# Designing a nanobody against glycine cleavage system H protein

Target, the glycine cleavage system H protein from Bdellovibrionales: MGFHVPEDLYYTKEHEWAQVDENIVTVGLTEFAQDQLGEVVYVDLPEEGQKVTQGQTFGVVESVKAVSDLFAPVSGTVIEVNSSLLDDPSSLNDDPNNDGWLVRIEMDSEKELANLLRAPEYKKLISEK

Starting nanobody (VHH): QVQLVESGGGLVQAGGSLRLSCAASGFTISSNRIAWYRQAPGKEREWVAAIDMKRGTIKYADSVKGRFTISRDNAKNTVYLQMNSLKPEDTAVYYCYVRIGGSYWGQGTQVTVSA

Structure prediction before any mutation:
Amino acid sequence: MGFHVPEDLYYTKEHEWAQVDENIVTVGLTEFAQDQLGEVVYVDLPEEGQKVTQGQTFGVVESVKAVSDLFAPVSGTVIEVNSSLLDDPSSLNDDPNNDGWLVRIEMDSEKELANLLRAPEYKKLISEK
Amino acid sequence: QVQLVESGGGLVQAGGSLRLSCAASGFTISSNRIAWYRQAPGKEREWVAAIDMKRGTIKYADSVKGRFTISRDNAKNTVYLQMNSLKPEDTAVYYCYVRIGGSYWGQGTQVTVSA
């Protein structure tokens, strides 16, 4: 219950966070998500230039316990991938809100942000678990 | 039409060996990552090992290192899991897994290790 949920981010119901800076969206897994997954052993991320669609999978994370899809918080084009995770995904567990970022998306429309949760709603979502 | 079919499971005494096969169709294993998972009754599914042919890496869970060996035969489009020095705690249904556009699991093969 005492998970860190930064106030200035957007969240999906699938436990991704989104940091919005103009039209660039940085995406990662929440502290709650990495705790539920356990030790991450593999991540599969899209390539730069690849299109993603809000609410659809863009990658996968595998942990010692589970395989979980990664869901895009916004539609757009992947412009950067955290390539350090491809060799060593431990930052997803150790520093999920910072070094554990996954992709950066140049979003097609900021109107899709209305479909995402803010911190109070996300805190409520994870407290009911 | 991506499909994975496991085989080679069975009943074996502790200390024995089994080789599991994961036959793939609808894609070529040589450019993909295949992982093995297992699930004992009443327990969460557990990652066992993976061979990543795109990155050229093989990794094992700590609980199986030194006892299990993952390998492949590209001509047969098949991945293998050689399991040696089997223990009763290795008893589980073993699944292979690939992500290629989506997530695909085999049906599983039962491994039972008797004391």

The site centres on the target's strands around Y42, E62 and V67. The binder's R33 (CDR1) forms a salt bridge with target E62, and its R55 (CDR2) lies against target Y42 and L86. From CDR3, binder Y97 rests on target E62 and V67, and binder R99 on target G59 and V60. Binder framework residues Y37, W47 and W105 complete the interface.

All structures and binding effects here are model predictions, and experiments might show otherwise. Numbering is sequential along each chain, with no antibody scheme. Every replacement is made in the binder, and each mutant is compared with the running best, initially the starting design.

## S103I

Is the S103I mutant predicted to be the better binder?

Prediction: No, it is comparable. The CDR3 serine only grazes target V67 and D69, whereas isoleucine settles against V67. Binder Y97 gains a hydrogen bond to target E62, while binder Y37 shifts its own from E62 to the target's S63 backbone. This brings no clear benefit, so the starting design stays.

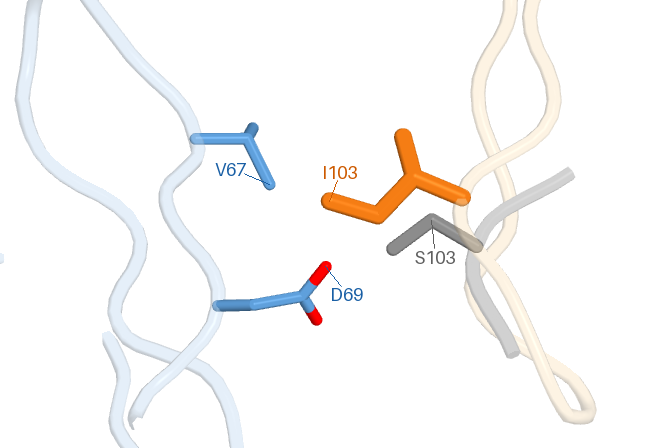
S103I near target V67 and D69, with the old side chain gray, the new one orange and target residues blue, as in all close-ups. Here and below, any dashes link polar atoms that lie close in one sampled model; the text goes by what most predictions agree on, which may be fewer bonds.

## S31G, R99W and G102A

With S31G, R99W and G102A swapped in, does the binder hold the target any differently?

Prediction: Not really. Tryptophan 99 spreads over target D44, F58, G59 and V60 but loses arginine's hydrogen bond to the G59 backbone. Binder positions 31 and 102 make no lasting contact before or after. Hydrogen bonds appear from binder G101 to target T57 and binder S103 to target D69, yet the broader contact yields no advance, and nothing is kept.

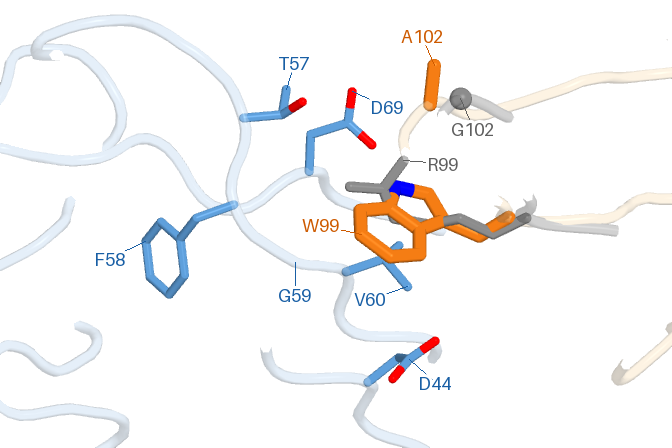
R99W and G102A with target D44, T57, F58, G59, V60 and D69.

## R33K, R55H and Y97I

Briefly, what do R33K, R55H and Y97I do to binding?

Prediction: They impair it. No reliable bound structure emerges, so the new contacts are unknown. Binder R33 had paired with target E62, R55 had hydrogen-bonded to the target backbone at V43 and L86, and Y97 had covered target V67. Shorter side chains may fail to reach these partners, though no single replacement can be blamed. The starting design stands.

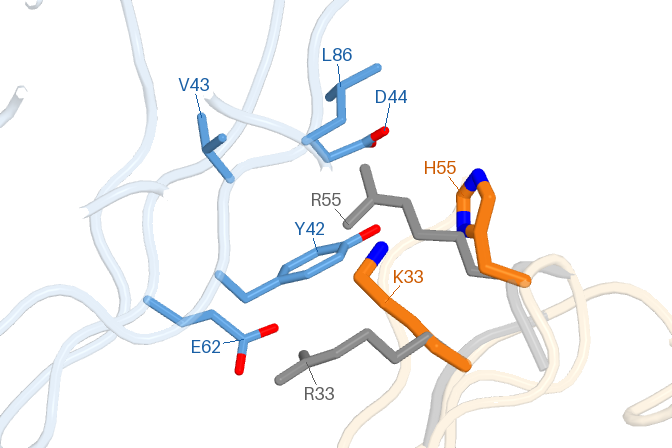
R55H and R33K, overlaid on the earlier design's pose, with target Y42, V43, D44, E62 and L86.

## D52E, R55K and Y97F

Does the mutant with D52E, R55K and Y97F hold on more tightly?

Prediction: Seemingly not; its grip loosens. Its placement is uncertain, and it is dropped. Binder D52 in CDR2 only brushed target Y42, and phenylalanine preserves the ring at 97. Lysine keeps the charge at 55 but lacks arginine's flat, hydrogen-bonding guanidinium group, which may matter beside target Y42 and L86.

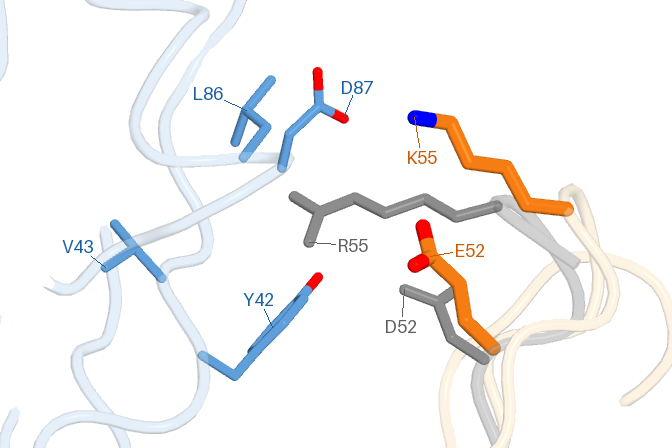
R55K and D52E with target Y42, V43, L86 and D87.

## I100L

Would you expect I100L to destabilise the complex?

Prediction: No, stability likely stays the same. Neither side chain at this CDR3 position stays in touch with the target. Binder K59 gains a hydrogen bond to the target's D87 backbone, while binder R99 lets go of target G59. The running best is unchanged.

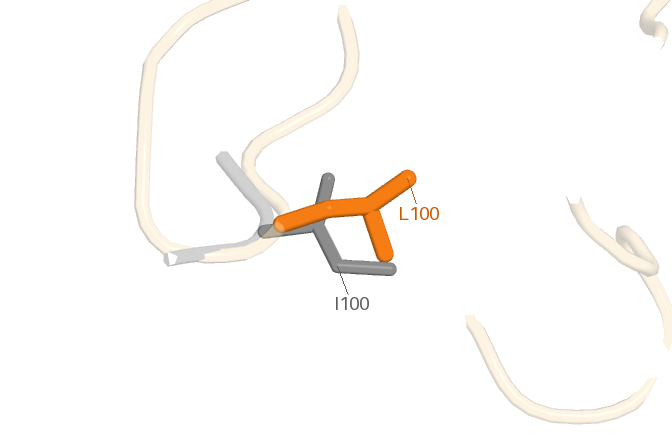
I100L, with no target residue close enough to be drawn.

## G56D, Y97H and R99W

Is the mutant with G56D, Y97H and R99W predicted to bind better?

Prediction: Yes, and it becomes the running best. Tryptophan 99 lies across target F58, G59 and V60 and hydrogen-bonds to target D69, a plausible fit for a greasy patch with an acidic edge. Histidine 97 keeps target V67 but loses E62, and position 56 in CDR2 remains out of steady contact. R99W also appeared in a neutral mutant, so the credit belongs to the combination.

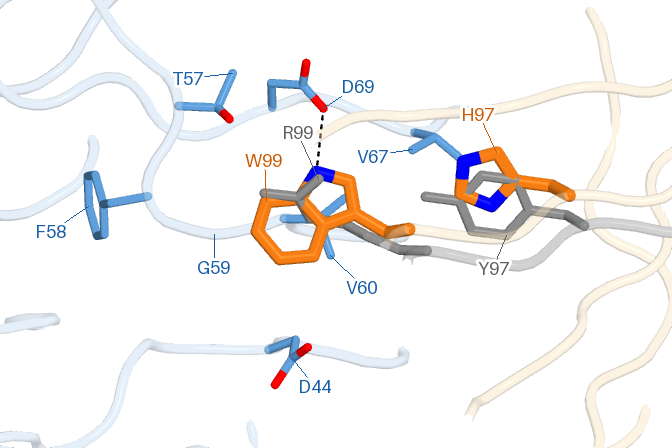
R99W and Y97H with target D44, T57, F58, G59, V60, V67 and D69.

## R33K, W99F and S103R

If we swap in R33K, W99F and S103R, does the binder's hold change?

Prediction: Yes, it weakens greatly. The mutant cannot be placed with confidence and is discarded. Binder W99 and S103 both hydrogen-bonded to target D69. Phenylalanine cannot do so, arginine may be too bulky at 103, and lysine at 33 may not reproduce arginine's contacts with target Y42 and E62.

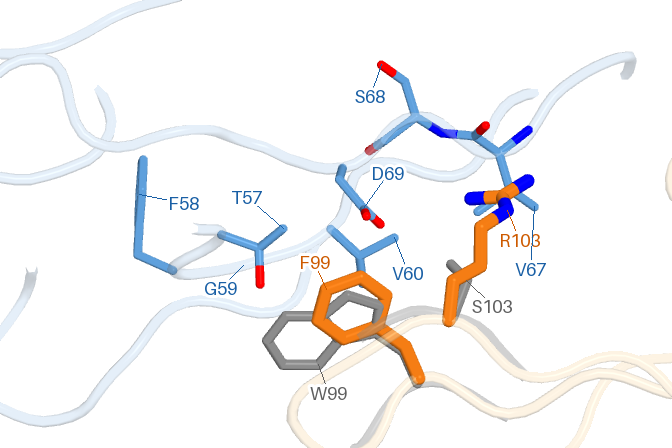
W99F and S103R, overlaid on the earlier design's pose, with target T57 to V60 and V67 to D69.

## D52I, H97K and S103R

In brief, how do D52I, H97K and S103R affect binding?

Prediction: They impair it severely. No dependable pose results, and none is kept. Binder D52 had little contact to lose, but H97 rested on target V67 and S103 bonded to target D69. Long, charged side chains at 97 and 103 may suit the hydrophobic V67 poorly, despite the acidic residues nearby.

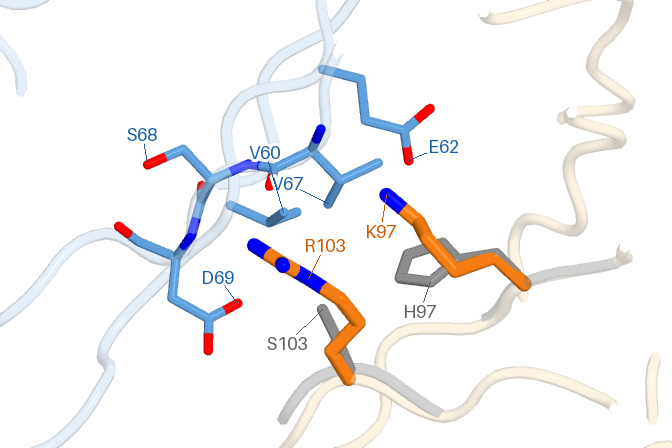
S103R and H97K, overlaid on the earlier design's pose, with target V60, E62, V67, S68 and D69.

## R33G, K54T and G102S

Do R33G, K54T and G102S tighten the binder's grip?

Prediction: Seemingly not; it loosens sharply. The binding geometry is unresolved, and the mutant is set aside. Glycine removes the side chain that met target Y42 and E62. That is the likeliest cause, though unproven, since binder K54 in CDR2 scarcely reached target D44 and binder G102 had no steady partner.

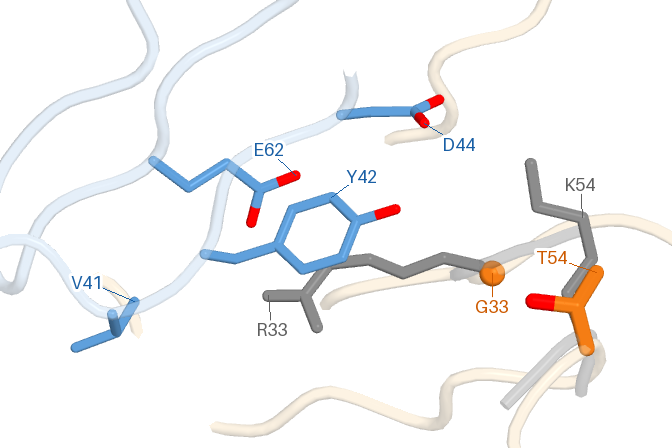
R33G and K54T, overlaid on the earlier design's pose, with target V41, Y42, D44 and E62.

## S103I

Would you expect S103I to destabilise the complex of the present running best?

Prediction: No, the complex is likely much more stable. Isoleucine gives up serine's hydrogen bond to target D69 and lies along target V67, S68 and D69. Binder H97 now touches and hydrogen-bonds to target E62, while binder Y37 moves from E62 to the target's S63 backbone.

The same replacement was neutral in the starting design, so its value depends on the background. Perhaps W99, which already bonds to target D69, makes the serine dispensable. This mutant is the new running best.

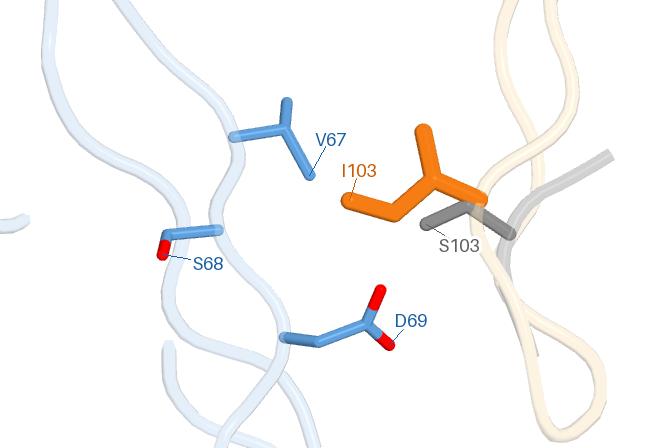
S103I with target V67, S68 and D69.

## K54I, R55L and W99M

Is the K54I, R55L and W99M mutant predicted to be the better binder?

Prediction: No, it is far worse. It has no trustworthy pose and is not kept. In the running best, binder K54 forms a salt bridge with target D44, R55 hydrogen-bonds to the target's L86 backbone, and W99 to target D69. None of the new, nonpolar side chains can supply these bonds, which may explain the loss.

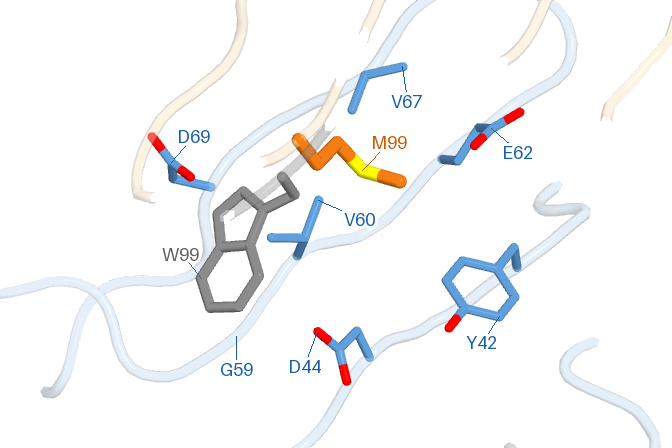
W99M with target Y42, D44, G59, V60, E62, V67 and D69.

## R33I, R55K and I103L

With R33I, R55K and I103L swapped in, does the binder hold on any differently?

Prediction: Yes, far less well. Its position on the target is uncertain, and the running best stays. Both binder arginines that lay against target Y42 are gone, and isoleucine at 33 cannot pair with target E62. Leucine also reshapes the side chain facing target V67 to D69, but its share cannot be separated.

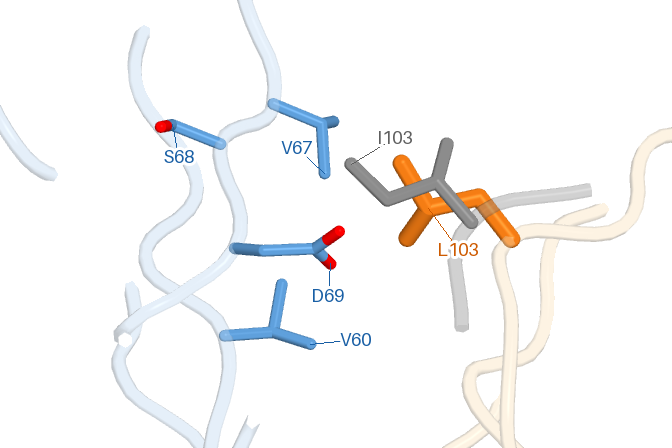
I103L with target V60, V67, S68 and D69.

## I103V

Briefly, what does I103V do to binding?

Prediction: It impairs it. Valine, one carbon shorter, still meets target V67 but no longer rests on S68 or D69. This lone replacement suggests that position 103 needs enough reach as well as hydrophobicity. Isoleucine stays.

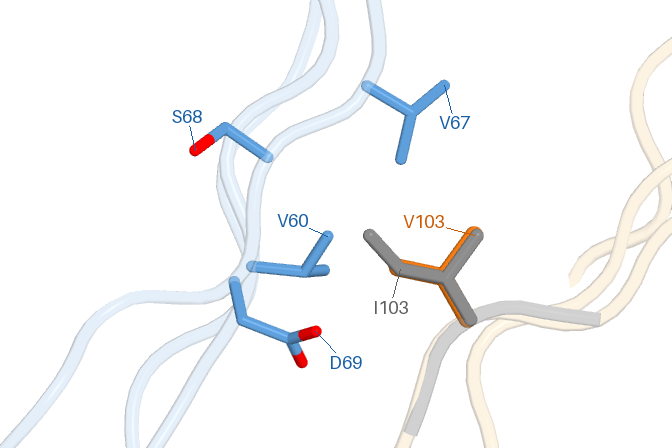
I103V with target V60, V67, S68 and D69.

## R55Y, H97V and W99R

Does the mutant with R55Y, H97V and W99R hold on more tightly?

Prediction: Seemingly not; its grip is much looser. Tyrosine 55 leaves target Y42 and L86, and binder K54 loses its salt bridge to target D44. Valine 97 keeps target V67 but drops E62. Arginine 99 retains target V60, bonds to T57 and forms a salt bridge with D69, but gives up F58 and G59. These new bonds, and binder Y37's new contacts with target K65 and A66, apparently cannot compensate. The mutant is dropped.

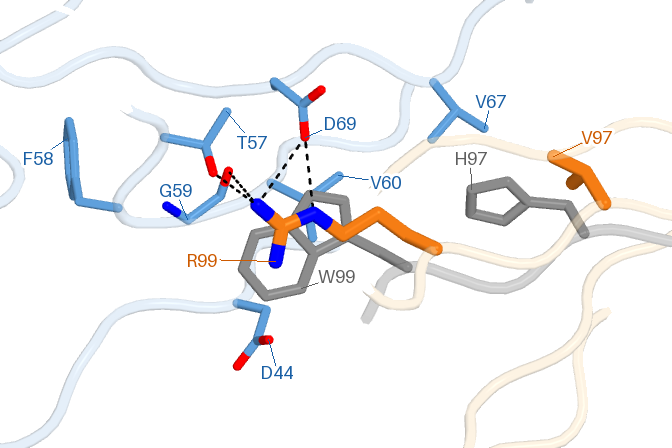
W99R and H97V with target D44, T57 to V60, V67 and D69.

## S31G, H97Y and I100L

Would you expect S31G, H97Y and I100L to destabilise the complex?

Prediction: No, they likely stabilise it, and all are carried forward. Tyrosine 97, like histidine, hydrogen-bonds to target E62 and rests on E62 and V67. Binder positions 31 and 100 still lack steady contacts. Elsewhere, binder R33 lies more closely against target E62, and binder G101's backbone bonds to target T57. The larger ring may fit better, but the contacts do not single out a cause.

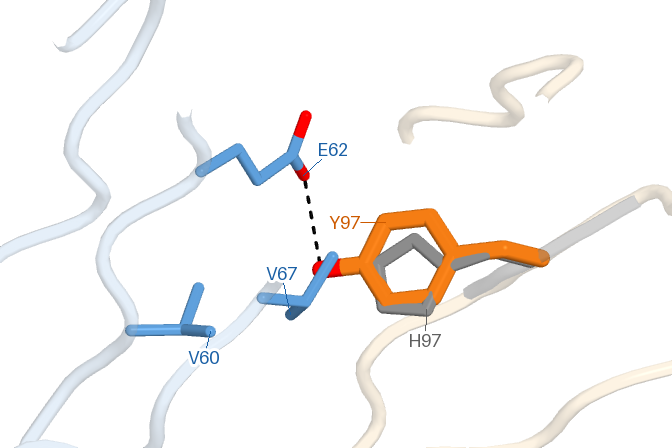
H97Y with target V60, E62 and V67.

## R55K, G101D and I103L

Is the mutant with R55K, G101D and I103L predicted to bind better?

Prediction: No, far worse, and it is not kept. Lysine 55 only skims target Y42 and L86, losing arginine's hydrogen bonds to the V43 and L86 backbone. Aspartate 101 loses glycine's backbone bond to target T57. Leucine 103 keeps the contacts with target V67 to D69, and binder Y37 gains target K65 and A66, so positions 55 and 101 are the stronger suspects.

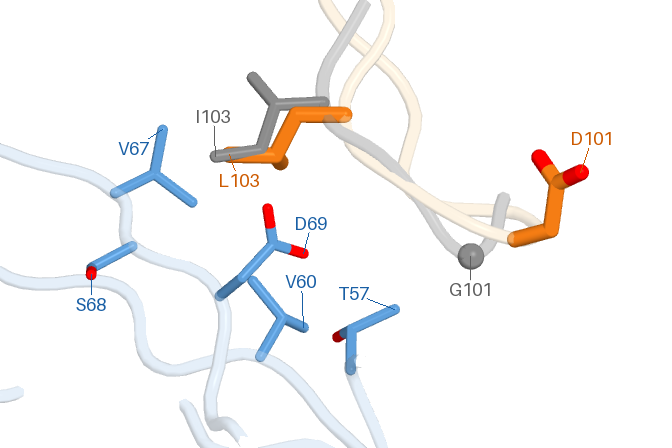
I103L and G101D with target T57, V60, V67, S68 and D69.

## The final design

Best design overall: QVQLVESGGGLVQAGGSLRLSCAASGFTISGNRIAWYRQAPGKEREWVAAIDMKRDTIKYADSVKGRFTISRDNAKNTVYLQMNSLKPEDTAVYYCYVWLGGIYWGQGTQVTVSA

It carries S31G, G56D, R99W, I100L and S103I, with position 97 back to tyrosine. It is predicted to bind far better than the starting design, with a confidently modelled interface.

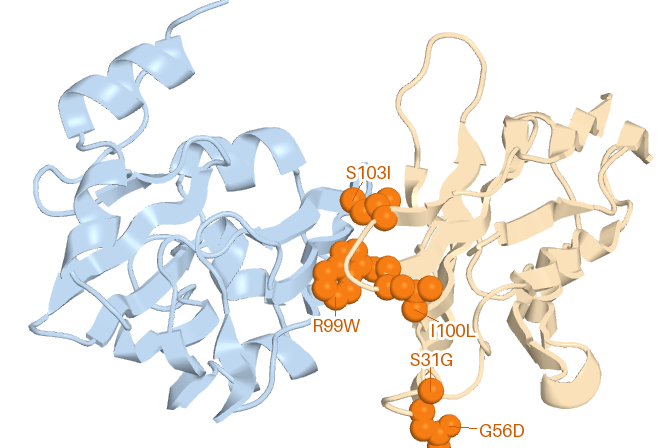
The whole final complex, with the target pale blue, the binder pale orange and side chains that differ from the start as orange spheres.

## What this target wants from a binder

The predictions favor arginine at binder 33, pairing with target E62, and at binder 55, lying on target Y42 and L86 and bonding to the backbone there. Every mutant replacing either fares worse, even with lysine, although each also carries other replacements.

In CDR3, they favor tryptophan at 99 over target F58 to V60, together with isoleucine at 103 along target V67 to D69. Position 97 suits a ring that can hydrogen-bond to target E62, either tyrosine or histidine, and G101 offers its backbone to target T57. Binder Y37, W47 and W105 support the interface around target V64 and V67, while salt bridges join binder K54 to target D44 and binder E44 to target K65.

The predictions argue against shortening isoleucine 103 and, less directly, against arginine there, aspartate at 101, or stripping the polar groups from 54, 55 and 99. Binder positions 31, 56 and 100 make no steady contact and appear more tolerant.